The target is lysozyme from Chironomini.

Target sequence: MAFLKFFVLTILINCVNSEFYLSNLNATCLRCLCEGLTNCDVTRGCIDEYCGPFYISRIYWADAGKIVFNEDNPNRENAFSDCARDYQCSTRIVTNHMIKYAKDCNNDQVVDCLDYAAIHLNGFINCHIDLETLSYGKDFLDRFRKCKLY

Starting minibinder: QELSIEELLAIVQILLKIVSKKLKAAKKRKDDSGGDDEDADARISKLMDILMKLRFLQRQLKAAQDQGADPESLELARKAIAEAAEELLAQ

Folding the sequences together gives this model.
């Protein structure tokens, strides 16, 4: 046990701290993201274990730090779904996720709202996949691009 | 010096085995104590969190095996795995 813990830690120590920023994750970007995902439908509840206007799963929420309403308890049964279904609370979940994983997914030399969308939809490891090549990505982009015009 | 998708998957699999063993032991300890043990409940909850984080990473790394991933994505994955490992070591 101790040897395995030490071995795993040793392999991972050779990390260079990467600079981390959230430029362009503003109120407009967050609104456009939920427009692309669900038309910002705050009434949708939970469908197939994805909840709220940002279509958030419990795994996504837990990895983002188990964000809950002020004075709520993350171990309470509905703490996740209550936060994920609320627009303001759910933007905190999304923001914390992007704090961990923001990067330039499309090599346009900036981290912008399209990168955040790709990270949200495909995950940070696979966010380079062009959303135009995916059926759900085309549907998302149709609504998302109309939002940017505003 | 950079870890490959296969090396990261191997580390995640090792960590998943460790967290699964710790979960099994924690659940048995709670059962042996009569099932009403808040410290055991907190430990189980924390181990479940670590399990979910590791499965999240595993799913993405498996999806990337066919198409690859860029070095920045792999470095972020390594950092997330390291965070989960540190949390697991604290248990």

All structures and binding effects described here are computed predictions rather than laboratory measurements.

## Trial 1: A82V

Q: The starting design is our template, meaning the best design so far. Does the substitution A82V make it less effective at binding the target?

A: Yes, it is predicted to be less effective. Binder A82, in helix 3, has no steady contact with the target, yet with valine there the complex cannot be modelled confidently. The contacts do not explain why. Alanine stays.

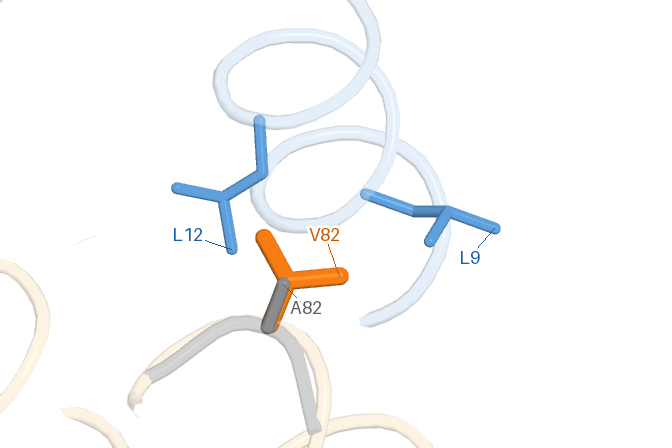
A82V overlaid on the template's pose near target L9 and L12, with the old side chain gray, the new one orange and target residues blue. Here and below, any dashes link polar atoms that lie close in one sampled model; only those that persist from model to model count as bonds in the text.

## Trial 2: Q60L

Q: True or false: compared with the template, Q60L changes binding very little.

A: False; predicted binding deteriorates sharply. From helix 2, binder Q60 rests against target G123, F124 and I125 and hydrogen-bonds to the backbone of F124 and I125, while its own backbone bonds to target N126. The leucine variant has no reliable placement, plausibly because its side chain cannot form hydrogen bonds. Q60 is kept.

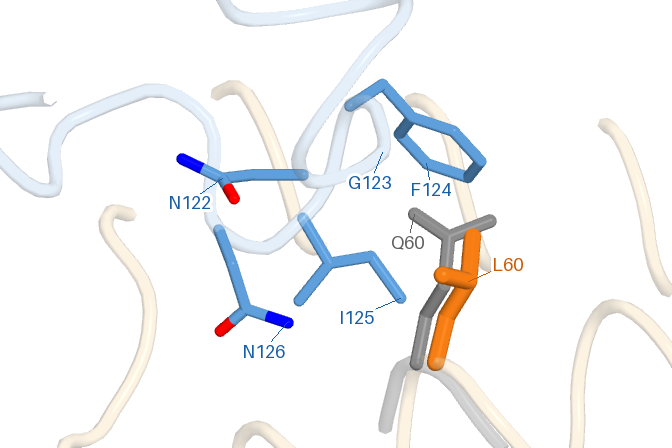
Q60L with target N122, G123, F124, I125 and N126.

## Trial 3: E83Q and A85V

Q: True or false: relative to the template, E83Q with A85V would favor binding.

A: False; the pair is predicted to disfavor it. In binder helix 3, E83 forms a salt bridge with target K100, while A85 has no consistent partner. The variant's position on the target is uncertain. Removing the charge may be responsible, but its effect cannot be separated from the valine's. Neither substitution is adopted.

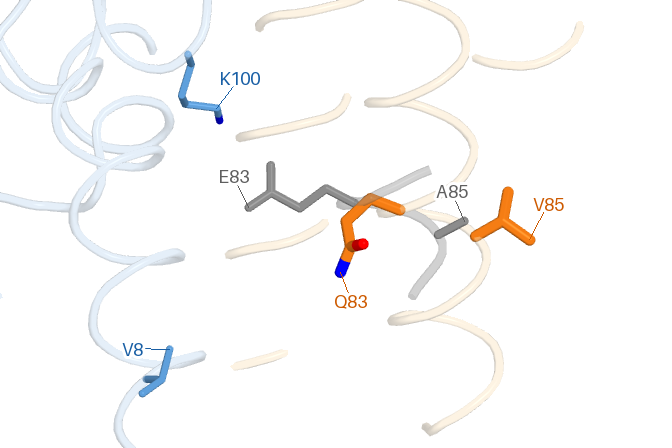
E83Q and A85V with target V8 and K100.

## Trial 4: A64F

Q: What would you expect A64F to do to the strength of binding, if anything?

A: It is expected to weaken it greatly. Binder A64, in helix 2, just grazes target I125 and N126, and with phenylalanine no dependable complex emerges. There may be too little room for an aromatic ring beside this target loop. The template is unchanged.

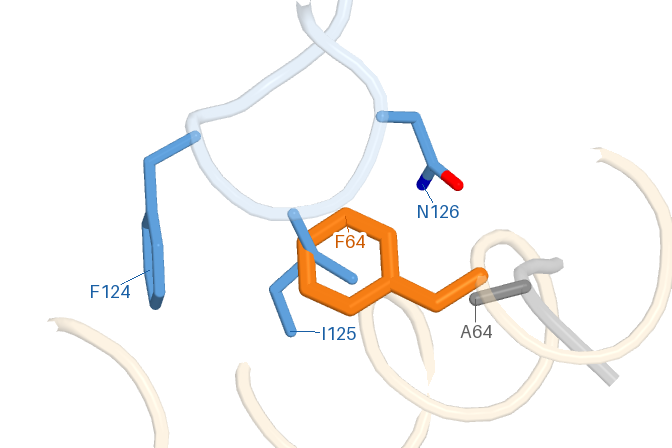
A64F overlaid on the template's pose, with target F124, I125 and N126.

## Trial 5: R78Q

Q: How would you characterise the impact of R78Q on the bound state?

A: The modelled bound state is about as stable as before. Binder R78, in helix 3, makes no lasting contact, and glutamine only brushes target I11 and C15. Elsewhere, binder M52 picks up a contact with target A62, without evident benefit. The template keeps R78.

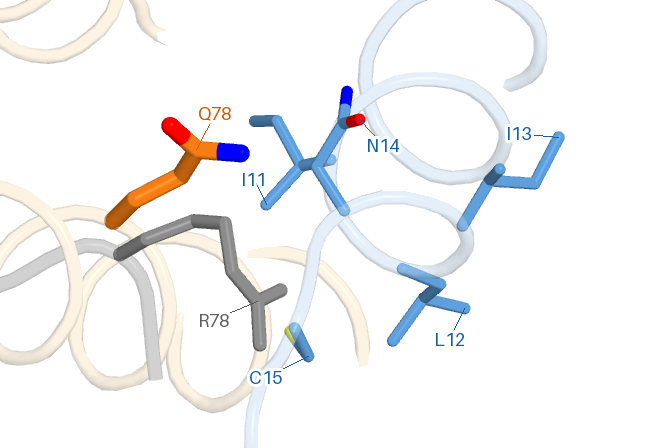
R78Q beside the target stretch from I11 to C15.

## Trial 6: A63T

Q: Can you explain what A63T does to binding?

A: It enhances predicted binding. Binder A63, in helix 2, hardly reaches target N126, whereas threonine packs against it. A modestly larger, polar side chain seems to suit the space beside this loop asparagine. A63T joins the template.

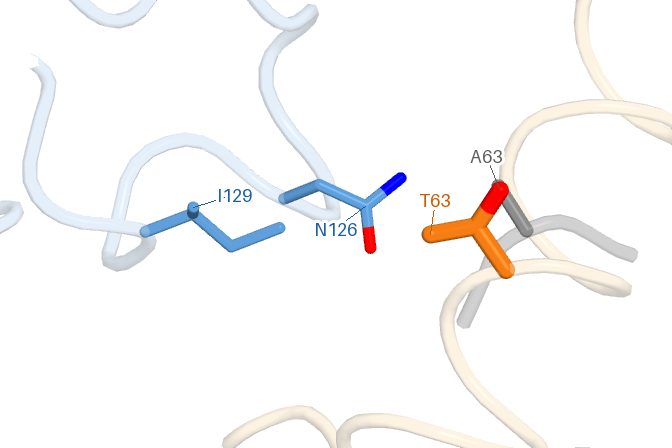
A63T with target N126 and I129.

## Trial 7: R59Q and A82F

Q: Do R59Q and A82F together make the binder less effective?

A: Yes, far less effective, according to the prediction. In the template, binder R59 in helix 2 skims target I59, and binder A82 now sits against target L12. The variant cannot be placed with confidence. Given A82V, extra bulk at position 82 is a reasonable suspect, but R59Q may also contribute. Both are dropped.

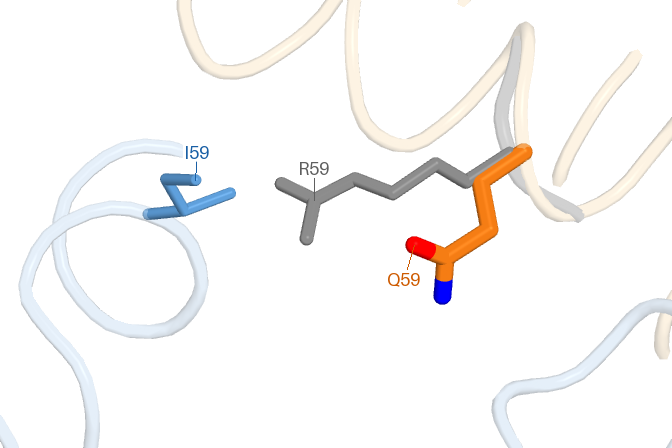
R59Q overlaid on the template's pose, with target I59.

## Trial 8: K53L and E72Q

Q: True or false: K53L with E72Q makes very little difference to the template's binding.

A: False; computed binding improves. Binder position 53, in helix 2, lies against target D63 before and after, and position 72, in helix 3, likewise stays against target K103. Neither original residue forms a salt bridge there, which may be why their charges are dispensable.

Binder Q60 also rearranges, gaining hydrogen bonds to target N126 and the N122 backbone while losing its packing on F124 and its bonds to the F124 and I125 backbone. Neither substitution can take the credit alone, and both enter the template.

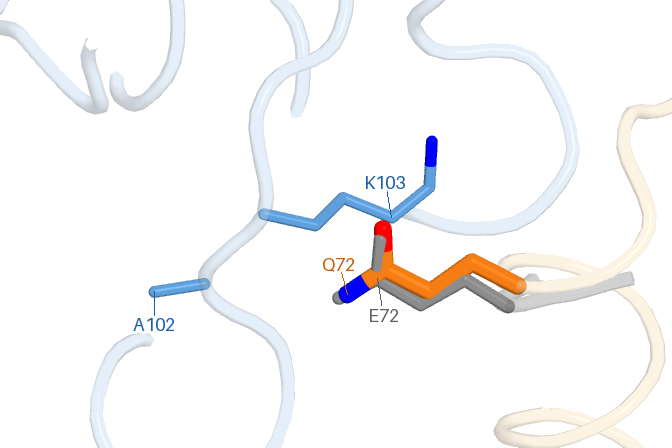
E72Q with target A102 and K103.

## Trial 9: S45Q

Q: True or false: S45Q would favor binding relative to the template.

A: True, and the predicted gain is large. Binder S45, in helix 2, makes only glancing contact with target K66 and N75, while the longer glutamine settles against target R58. Binder D49 gains a salt bridge to that same arginine, so engaging R58 probably drives the improvement.

Elsewhere, binder Q60 recovers its bond to the target I125 backbone. There are apparent costs too: binder M52 leaves R58, binder S73 loses its hydrogen bond to the target F124 backbone, and binder E83 comes near the similarly negative target D63. S45Q is carried forward.

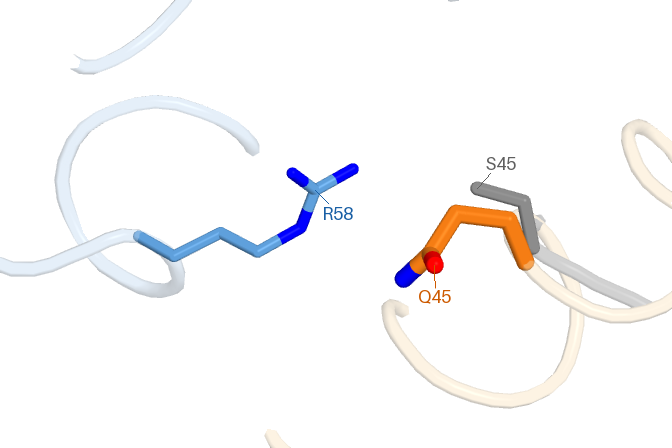
S45Q with target R58, the previous binder overlaid on the new pose.

## Trial 10: L76M

Q: What, if anything, should we expect L76M to do to binding strength?

A: It is predicted to weaken binding substantially. Binder L76, in helix 3, nestles against target Y101 and F124. Methionine keeps those partners and adds target K103. Binder F56 also gains contact with target I59, as do binder Q60 and A77 with target F124.

However, binder Q45 and D49 both lose hold of target R58, and D49 leaves target A62. These distant losses may outweigh the gains, though the local contacts do not show why they occur. Leucine stays.

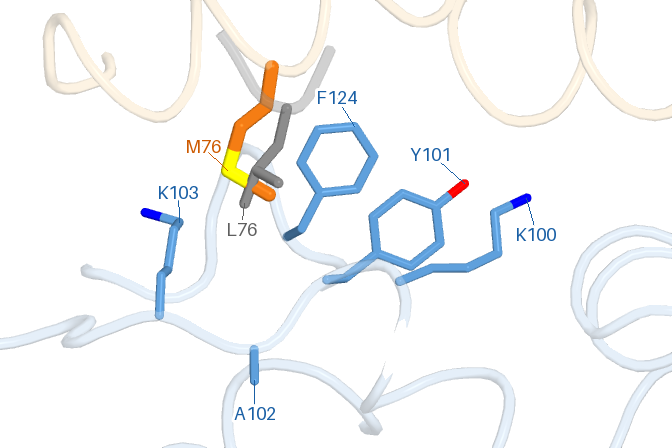
L76M with target K100, Y101, A102, K103 and F124.

## Trial 11: A42I

Q: How does A42I affect the bound state?

A: The bound state is stabilised in the model. Binder A42, in helix 2, scarcely meets target N75, but isoleucine packs against it. The larger side chain presumably closes a gap beside this loop residue. A42I becomes part of the template.

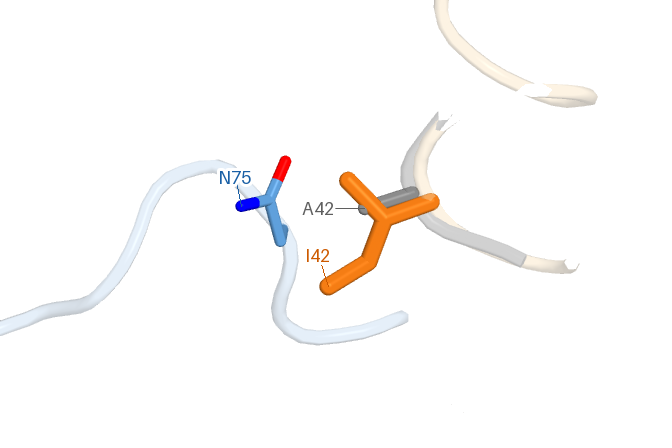
A42I with target N75.

## Trial 12: D66V and R78Q

Q: What do D66V and R78Q together do to binding?

A: They leave predicted binding essentially unchanged. Binder positions 66, in helix 2, and 78, in helix 3, have no regular target partner before or after, which probably explains the indifference. Neither substitution is retained.

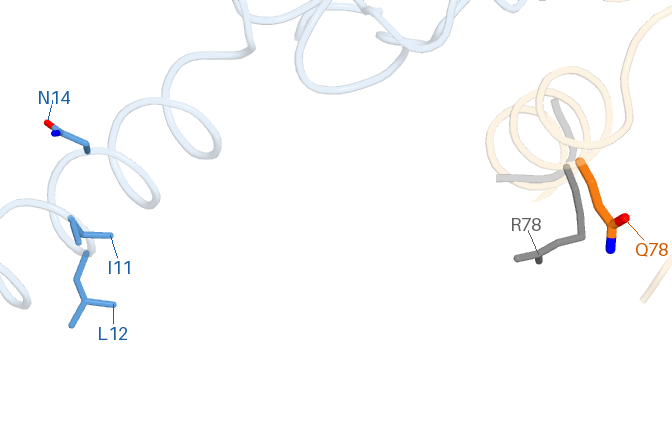
R78Q with target I11, L12 and N14.

## Trial 13: L76Q

Q: Does L76Q render the binder less effective at binding the target?

A: No; it is predicted to be about equally effective. Like leucine, glutamine rests on target Y101 and F124. It also packs against target K103 and hydrogen-bonds to that lysine and the Y101 backbone. Binder D70 loses its salt bridge to K103, perhaps cancelling the gain. Unlike with methionine, the contacts with target R58 survive. The template keeps L76.

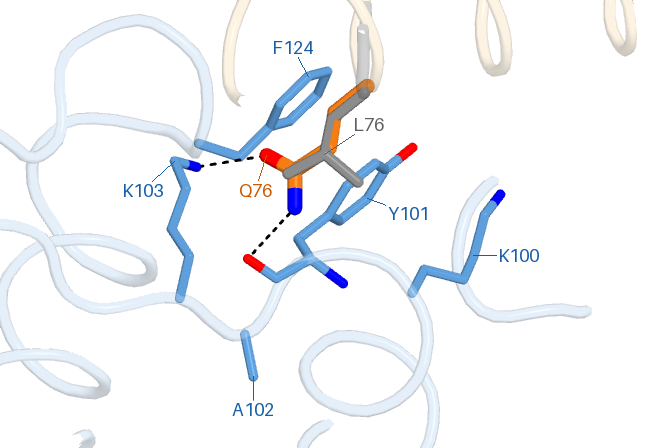
L76Q with target K100, Y101, A102, K103 and F124.

## Trial 14: L89E

Q: True or false: compared with the template, L89E changes binding very little.

A: True, as modelled. Near the end of binder helix 3, neither leucine nor glutamate steadily engages the target, so the new charge appears to have little to act on. L89 remains.

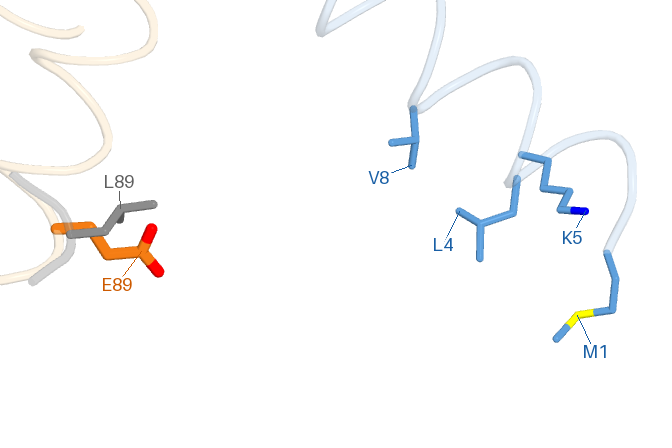
L89E with target M1, L4, K5 and V8.

## Trial 15: D70Y

Q: True or false: relative to the template, D70Y would favor binding.

A: False; predicted binding is largely unaffected. Binder D70, in the loop between helices 2 and 3, forms a salt bridge with target K103. Tyrosine gives that up and leans against target H128, apparently a roughly even trade. D70 is kept.

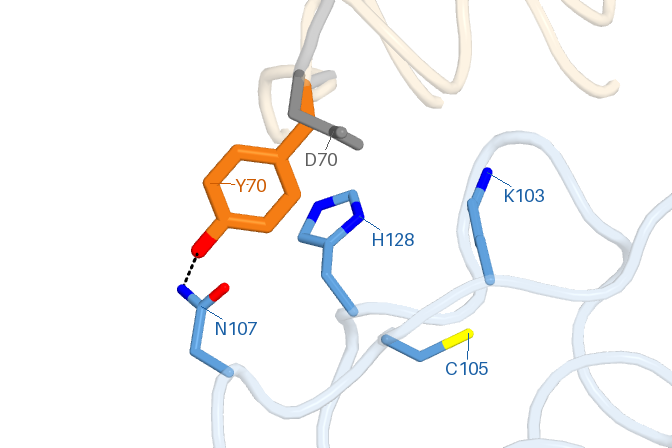
D70Y with target K103, C105, N107 and H128.

## The design and its lessons

The best design carries A42I, S45Q, K53L, A63T and E72Q. It is predicted to bind far better than the starting design, with a confidently modelled interface.

Final sequence: QELSIEELLAIVQILLKIVSKKLKAAKKRKDDSGGDDEDADIRIQKLMDILMLLRFLQRQLKTAQDQGADPQSLELARKAIAEAAEELLAQ

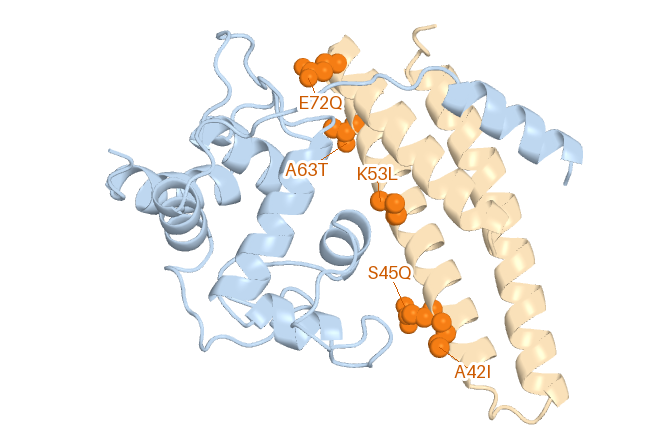
The whole final complex, with the target pale blue, the binder pale orange and the side chains that differ from the start as orange spheres.

The predictions favor a binder that meets the target loop around F124, I125 and N126 with both hydrogen bonds and nonpolar packing. Binder Q60 supplies a hydrogen-bonding amide that leucine cannot replace, T63 adds modest bulk against N126, and L57, L61 and A77 cover F124 and I125.

Earlier in binder helix 2, they favor reach: isoleucine at 42 for target N75, and glutamine at 45 alongside the acidic D49 for target R58. Neutral L53 and Q72 are favored as a pair. Binder position 76 accepts leucine or glutamine against target Y101 and F124. The salt bridge from binder D70 looks exchangeable, while that from E83 to target K100 may be worth preserving.

The predictions argue against methionine at binder position 76, an aromatic ring at 64 and, probably, extra bulk at 82. The substitutions tried at 66, 78 and 89, which have little or no target contact, offer no predicted advantage.